The surface this nanobody covers on its target, a bacterial GNAT family acetyltransferase, is mostly one helix, flanked by a strand, a second helix and nearby loops. It offers hydrophobic side chains to pack against, along with an aspartate and several arginines.

Target sequence: MKIDEVTFEIDSGLDVADVLALYRSAGWWEEGDDESAIPDILAGSWAVCAVRSQGRLIGIGRVLSDGRSDAYIQDIVVLSEFRGQGLGAQLVCFLRDHCVRQGLRWIGLVAEPGTQDFYERLGFRPLVGFIPMRLKQEH

Starting nanobody: QVQLQESGGGLVQAGGSLRLSCAASGSIPDGDAMGWYRQAPGKQRELVAVIFLGLADYADSVKGRFTISRDNAKNTVYLQMDSLRPEDTAVYYCNALNFRDGISEYWGQGTQVTVSS

The predicted pose of the binder on its target:
């Protein structure tokens, strides 16, 4: 079913329950995780794009940046029943273009396995020779 | 390299309409942004509208009055301007952002729109 009244806008006042539903749909939220982190995540983002259909939040994406140097796109998610309709690509392009027009021209991300082609079609390329790393979690 | 050529500007009375066109010299991927800026005398150039992947976004001052559209087969972007006001008087510039090999930005030479009261 094609979606008719989809809007994209920069929105910092998102409802926590709506964002939580998106994170759960992506498998990014487990029972027992601290819901109070959601407001902090949103407030700490330089930009958050909300995707809505007829007033319902159906997707988000966010950018981490100081507003002056690098920008990092994170947490691109669309509700599972709305996937496969190009909304993810539109969301990434919206944030990419928003960054560029605000003067942030180095725009990076860490692509999940299997998503390289998706981002390459939108102008992203692997950073040859760079390796994503994170601090090892305790065990 | 992409060259952008605007057309459709002119003189129109307040409340009237104009349709601007911008033809690109080559194919611009649908995921690349195309849009319109304007610059009134003594003012900074400002974004008017942008379109990519069928998604349009507008400056608040033109929302509801202007419509951007894109014909990929003709490599052309349009700006339908309705309910024109004297404050819409400006040179209108076509703009494209290309992301194939880094960020490349292209500008047309501009077309004058003059809205008389």
């Amino acid at each position: 079913m094609k979606i008719d009244e989809v809007t994209f806008e920069i929105d910092s006042g998102l409802d926590v329950a709506d964002v939580l539903a998106l994170y759960r749909s992506a498998g990014w939220w487990e029972e027992g995780d601290d819901e109070s982190a959601i407001p902090d995540i949103l407030a700490g983002s330089w930009a958050v794009c909300a995707v809505r259909s007829q007033g319902r939040l159906i997707g988000i994406g966010r950018v981490l940046s100081d507003g002056r140097s690098d920008a990092y796109i994170q947490d691109i998610v669309v509700l599972s029943e709305f996937r496969g309709q190009g909304l993810g690509a539109q969301l990434v392009c919206f944030l990419r273009d928003h960054c560029v027009r605000q003067g942030l021209r180095w725009i990076g991300l860490v692509a999940e396995p299997g998503t390289q082609d998706f981002y390459e079609r939108l102008g992203f390329r692997p950073l040859v020779g760079f390796i994503p790393m994170r601090l090892k979690q305790e065990h | 390299q992409v060259q952008l050529q605007e057309s459709g500007g002119g003189l129109v009375q307040a409340g009237g309409s104009l349709r601007l066109s911008c033809a690109a010299s080559g194919s611009i991927p649908d995921g690349d942004a195309m849009g319109w800026y304007r610059q009134a005398p003594g003012k900074q150039r400002e974004l008017v509208a942008v379109i990519f992947l069928g998604l349009a976004d507008y400056a608040d001052s033109v929302k509801g009055r202007f419509t951007i559209s894109r014909d990929n087969a003709k490599n052309t972007v349009y700006l339908q301007m309705d309910s024109l006001r004297p404050e819409d008087t400006a040179v209108y510039y076509c703009n494209a952002l290309n992301f194939r090999d880094g960020i490349s930005e292209y500008w047309g030479q501009g077309t004058q729109v003059t809205v008389s009261s």

Structures and outcomes here are computed rather than measured, with each swap judged by how a predicted interface scores. Numbering is sequential along each chain, not an antibody scheme.

At the start, the binder's CDR2 residues Phe52, Leu53, Leu55 and Asp57 cover the patch around target Gln90, Cys93 and Phe94. Its Tyr37, Leu47 and Val50 meet target Arg101, while Leu97, Phe99 and Ile103 of CDR3 gather around target Val100.

## Candidate 1

Leu53Phe + Asp57Val + Asn95Arg + Leu97Ala is far inferior to the starting design by the score. No reliable complex emerges, so any explanation rests on the old contacts. Phenylalanine may crowd the spot Leu53 fills against target Ala89, Gln90 and Cys93, alanine offers target Val100 less surface, and the new arginine would sit near the like-charged target Arg101.

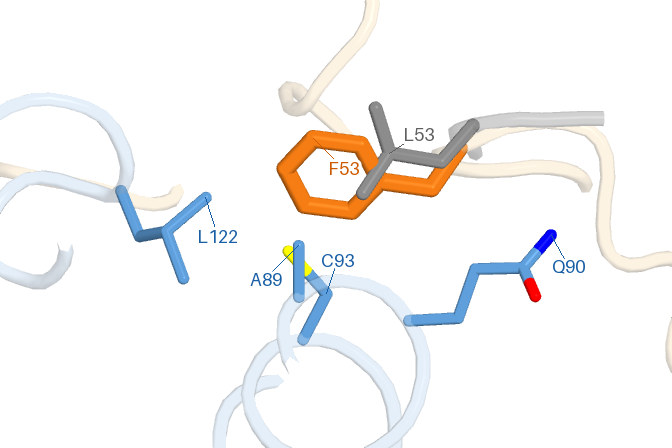
Leu53Phe laid onto the earlier pose beside target Ala89, Gln90 and Cys93, with the old side chain gray, the new one orange and target residues blue. Only one of the repeated predictions is pictured each time, with dashes for its possible hydrogen bonds; the text goes by what most predictions agree on, which may be fewer bonds.

## Candidate 2

Asp32Trp + Ala33Asn is predicted to be strongly deleterious. The original CDR1 residues only graze the target, Asp32 at its Arg96 and Ala33 at its Asp97 and Arg101. The variant cannot be placed with confidence, perhaps because light contact does not mean there is room for larger side chains.

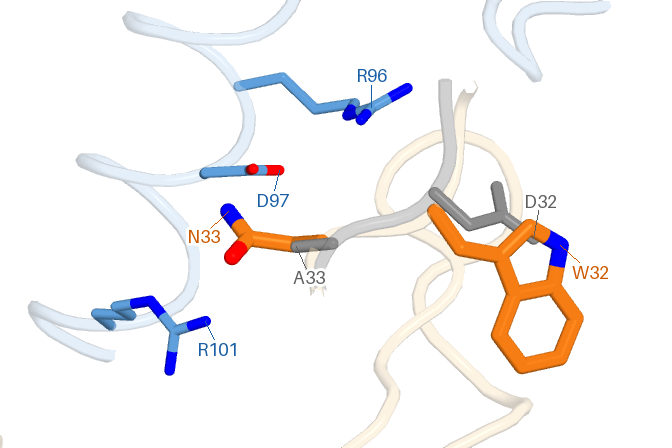
Asp32Trp and Ala33Asn overlaid on the earlier pose near target Arg96, Asp97 and Arg101.

## Candidate 3

Val50Leu + Phe52Ala + Leu97Phe + Phe99Arg is expected to reduce affinity greatly. All four positions had packed against the main helix, and the binding mode becomes uncertain. Plausible costs are removing the ring that covered target Cys93 and Phe94, and replacing the one beside target Arg96 with another positive charge.

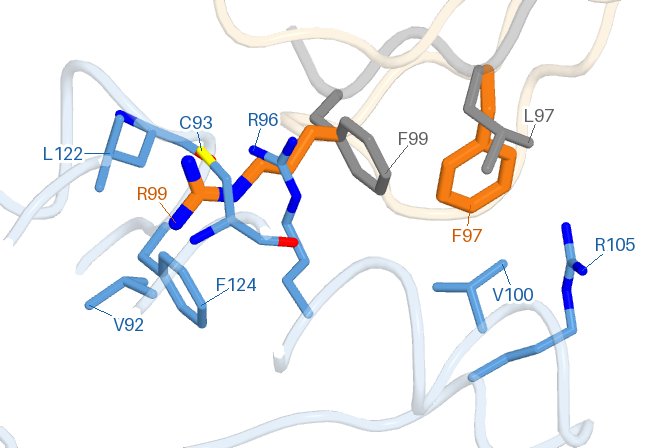
Phe99Arg and Leu97Phe superimposed on the earlier pose, with target Arg96, Val100 and Arg105.

## Candidate 4

Ala56Gly + Arg100Ser is superior by the score and becomes the working design. Binder Arg100 had no consistent partner, whereas Ser100 makes a backbone hydrogen bond to target Arg125. Shedding a long, positive side chain may let CDR3 approach this arginine-rich surface. Position 56 has no stable contact before or after, though an effect of glycine on loop shape cannot be excluded.

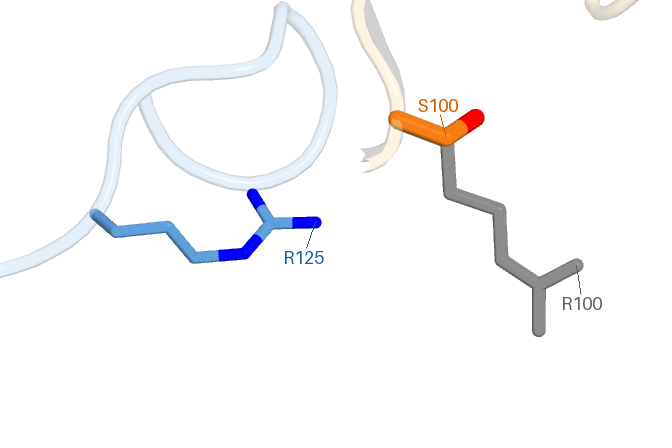
Arg100Ser next to target Arg125.

## Candidate 5

Ala33Ser + Phe52Met is expected to enhance affinity, and both swaps join the working design. Where alanine only brushed the helix, Ser33 hydrogen bonds to target Asp97 and Arg101. A hydroxyl suits that pair because it can both donate and accept while adding little bulk.

Met52 keeps the packing on target Cys93 and Asp97 but gives up target Phe94, against which binder Leu55 now rests. Binder Val50 also picks up contact with target Arg101. The contributions of the two swaps cannot be separated.

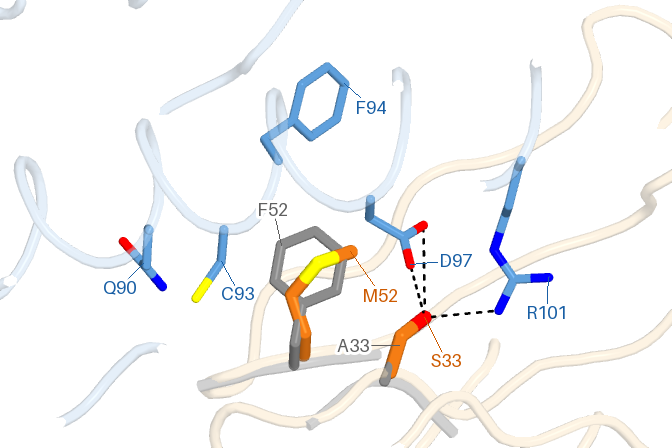
Phe52Met and Ala33Ser facing target Cys93, Phe94, Asp97 and Arg101.

## Candidate 6

Leu55Phe + Asn95Gln is predicted to be deleterious. Phe55 retains leucine's contacts with target Phe8 and Phe94 but trades target Gln90 for Val6. Binder position 95 hydrogen bonds to target Arg101 with either amide. The larger residues may fit less comfortably, but the contacts show no clear cause.

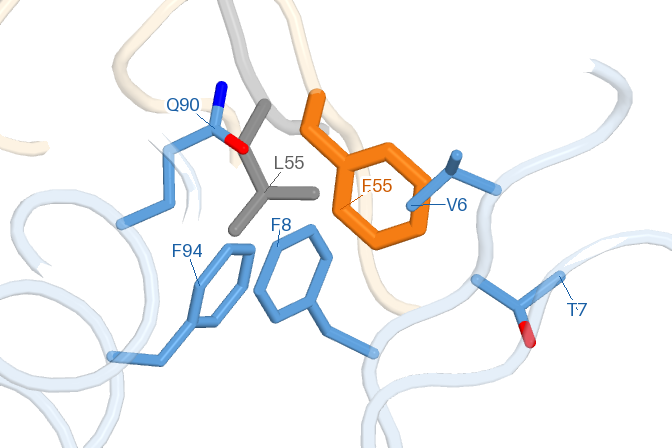
Leu55Phe among target Val6, Phe8, Gln90 and Phe94.

## Candidate 7

Met52Ala + Ile103Val is inferior to the working design by the score. Methionine lay against target Cys93 and Asp97, which alanine hardly reaches. In CDR3, valine still meets target Val100 but loses isoleucine's contact with target Arg105. Both swaps shorten a packing side chain, so lost contact surface is the likely cost.

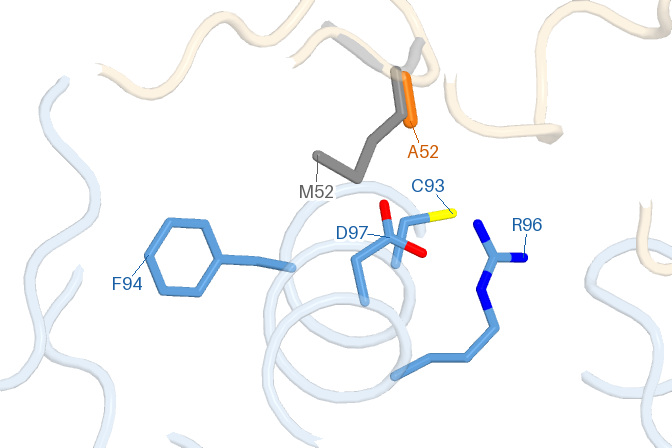
Met52Ala opposite target Cys93, Arg96 and Asp97.

## Candidate 8

Pro29Leu + Asp57Val is predicted to be neutral, and the working design stays as it is. Leu29 gains a glancing contact with target Arg121 and Gly123, and Val57 sits against target Phe94 as the aspartate did. Binder Ile103 adds a backbone hydrogen bond to target Arg105, while Leu47 and Val50 come away from target Arg101. These gains and losses may cancel.

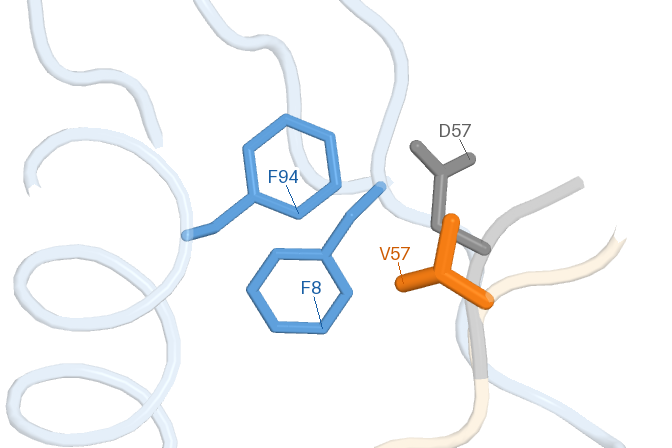
Asp57Val beside target Phe8 and Phe94.

## Candidate 9

Met52Ala + Leu55Trp is expected to reduce affinity. Ala52 keeps only target Cys93, and Trp55 reaches target Val6 and Leu87 while leaving Phe94. Binder Leu53 loses both its packing and its backbone hydrogen bond with target Gln90, and the bond from Ser100 to target Arg125 disappears. Extra bulk at 55 does not appear to compensate for a smaller residue at 52.

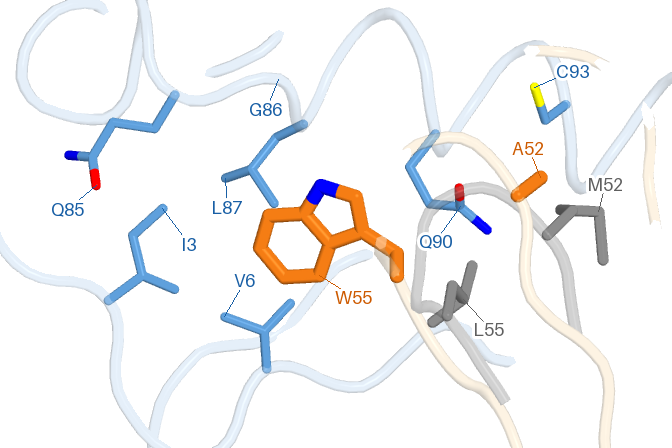
Leu55Trp and Met52Ala with target Val6, Leu87, Gln90 and Cys93.

## Candidate 10

By the score, Met52Ser + Ile103Asp is inferior. Ser52 still touches target Cys93 and adds hydrogen bonds to target Arg96 and Asp97. However, Asp103 abandons the packing on target Val100 and Arg105, and binder Leu97 also slips off that valine. The new polar contacts seem not to repay the hydrophobic losses, and the aspartate forms no lasting salt bridge with target Arg105.

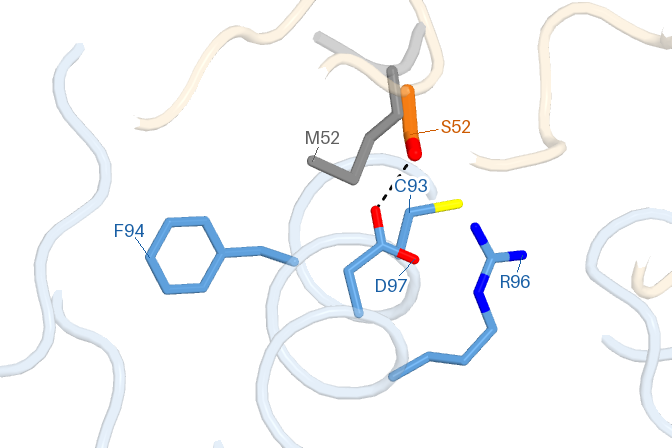
Met52Ser near target Cys93, Arg96 and Asp97.

## Candidate 11

Asp32Thr + Ser33Ile + Leu55Arg + Leu97Thr is predicted to be severely deleterious. There is no trustworthy structure to inspect, but isoleucine cannot reproduce the serine hydroxyl's bonds to target Asp97 and Arg101. Arginine also puts a charge where leucine met target Phe8 and Phe94, and threonine offers target Val100 a shorter, more polar partner. Any of these could contribute.

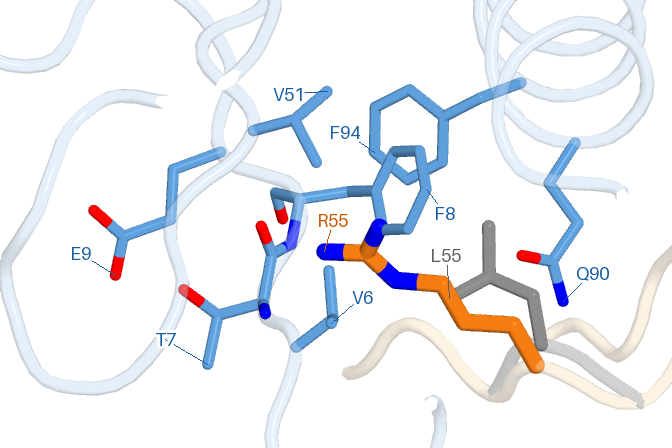
Leu55Arg laid onto the earlier pose near target Phe8, Glu9, Gln90 and Phe94.

## Candidate 12

Pro29Leu + Met52Pro + Gly56Ala + Asp57Val is expected to reduce affinity. Pro52 holds target Cys93 but loses Asp97, and its restricted backbone may distort CDR2. Val57 stays on target Phe94, while positions 29 and 56 make no consistent contact. Binder Leu47 and Val50 leave target Arg101, but that also happens in the neutral candidate 8, which points toward the added swaps at 52 and 56.

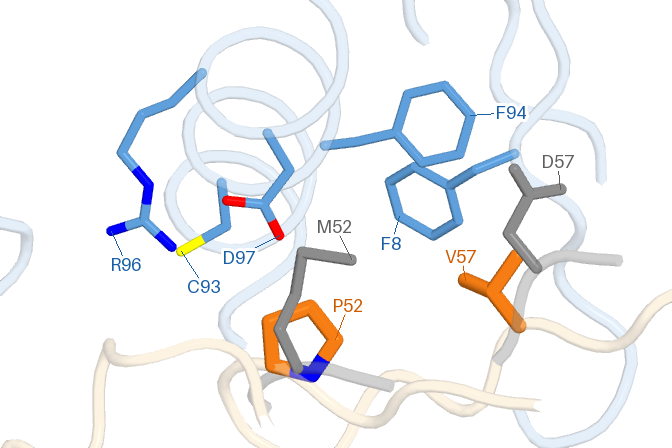
Met52Pro and Asp57Val alongside target Cys93, Phe94 and Asp97.

## Candidate 13

Ser33Gly + Met52Arg + Leu53Ile + Leu55Gln is inferior by a wide margin in the score. The prediction settles on no dependable arrangement. Likely liabilities include deleting the hydroxyl at 33 and placing charged or polar groups over target Cys93, Phe8 and Phe94. Isoleucine's branching near the backbone could also disturb the fit beside target Gln90.

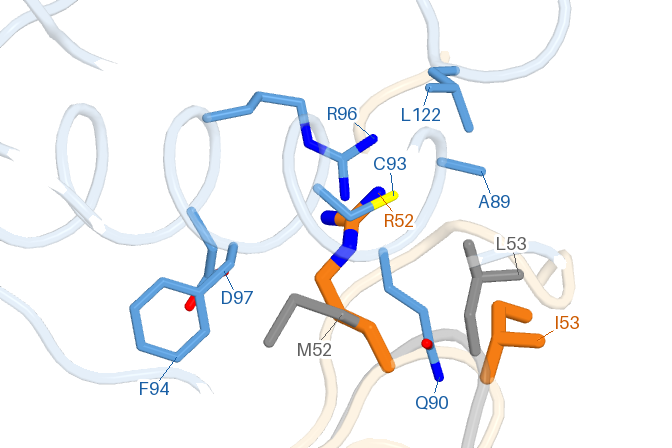
Leu53Ile and Met52Arg overlaid on the earlier pose by target Ala89, Gln90, Cys93 and Asp97.

## Candidate 14

Met52Pro + Asp57Val is expected to reduce affinity sharply. The binder shifts on the target: Pro52 keeps only target Cys93, and Val57 spreads over target Phe8, Gln90 and Phe94. Binder Tyr37, Leu53 and Leu55 gain contacts, but target Arg101 loses its hydrogen bond with Ser33 and its packing with Leu47 and Val50.

Proline is the likelier culprit, since Val57 is tolerated in candidate 8. The contacts do not explain why the two extra swaps in candidate 12 soften the damage.

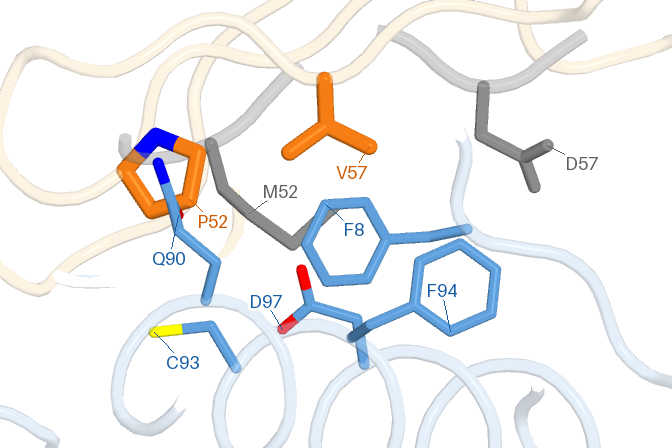
Met52Pro and Asp57Val with target Phe8, Gln90, Cys93 and Phe94.

## Candidate 15

Asp57Tyr + Asn95Trp is predicted to be deleterious. Tyr57 preserves the contact with target Phe94, but Trp95 loses asparagine's hydrogen bond to target Arg101 and finds no stable replacement. That arginine also loses its bonds with binder Ser33 and Tyr37 and its packing with Val50, although Ser33 gains a bond to target Arg96. The bulky indole probably disrupts this polar network.

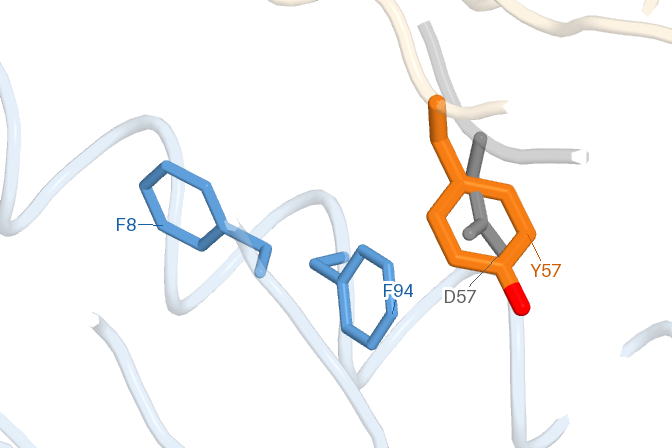
Asp57Tyr next to target Phe8 and Phe94.

## Candidate 16

Gly31Asn + Asp57Val + Asn98Val + Ser104Gln is predicted to be beneficial, and all four swaps are kept. Asn31 preserves glycine's backbone hydrogen bond to target Arg96, adds one to the backbone of target Arg121, and nestles against target Leu122. Val57 remains on target Phe94, a natural partner for a nonpolar side chain, while positions 98 and 104 make no persistent contact. Asn31 offers the most visible explanation, but no candidate tests it alone.

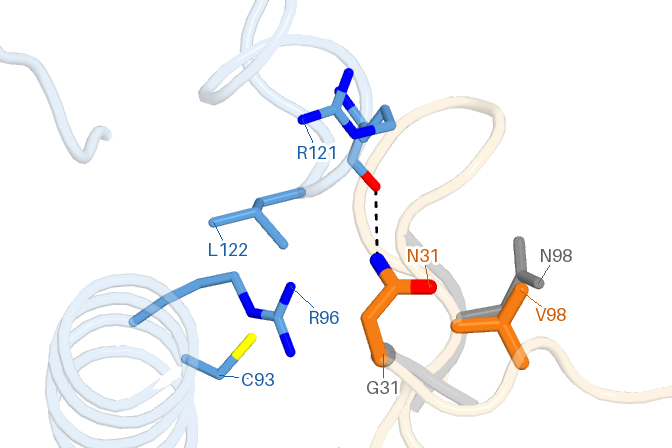
Gly31Asn and Asn98Val with target Arg96, Arg121 and Leu122.

## The resulting design

Candidate 16 is the best overall, far superior to the start by the score and with a confidently predicted interface. It carries Gly31Asn + Ala33Ser + Phe52Met + Ala56Gly + Asp57Val + Asn98Val + Arg100Ser + Ser104Gln.

Final sequence: QVQLQESGGGLVQAGGSLRLSCAASGSIPDNDSMGWYRQAPGKQRELVAVIMLGLGVYADSVKGRFTISRDNAKNTVYLQMDSLRPEDTAVYYCNALVFSDGIQEYWGQGTQVTVSS

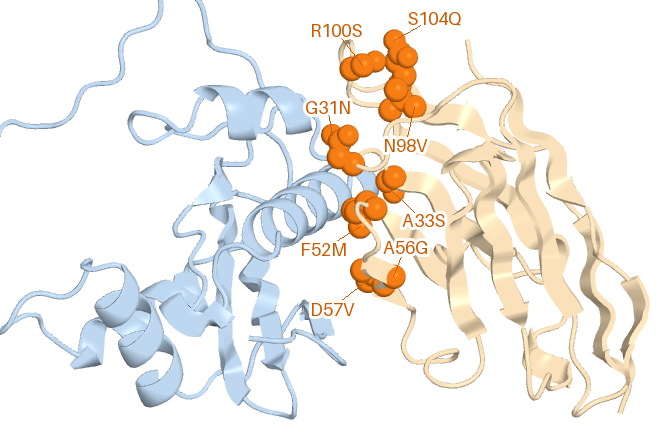
The whole final complex, with the target pale blue, the binder pale orange and side chains that differ from the start as orange spheres.

For this target, the predictions favor two hydrophobic clusters around a polar center. Medium-sized nonpolar residues in CDR2 (Met52, Leu53, Leu55 and Val57) cover target Phe8, Gln90, Cys93 and Phe94, though position 57 also accepts aspartate. In CDR3, Leu97, Phe99 and Ile103 surround target Val100. Between the clusters, binder Ser33, Tyr37 and Asn95 hydrogen bond to target Arg101, with Leu47 and Val50 packed alongside. At the rim, the favored design has an amide at 31 reaching the second helix and a small, uncharged residue at 100.

The predictions disfavor candidates with alanine, serine or proline at 52, aromatic or polar residues at 55, larger side chains at 33 or 95, or smaller or more polar ones in the CDR3 cluster. Because every swap comes with others, each of these preferences is an inference from combinations.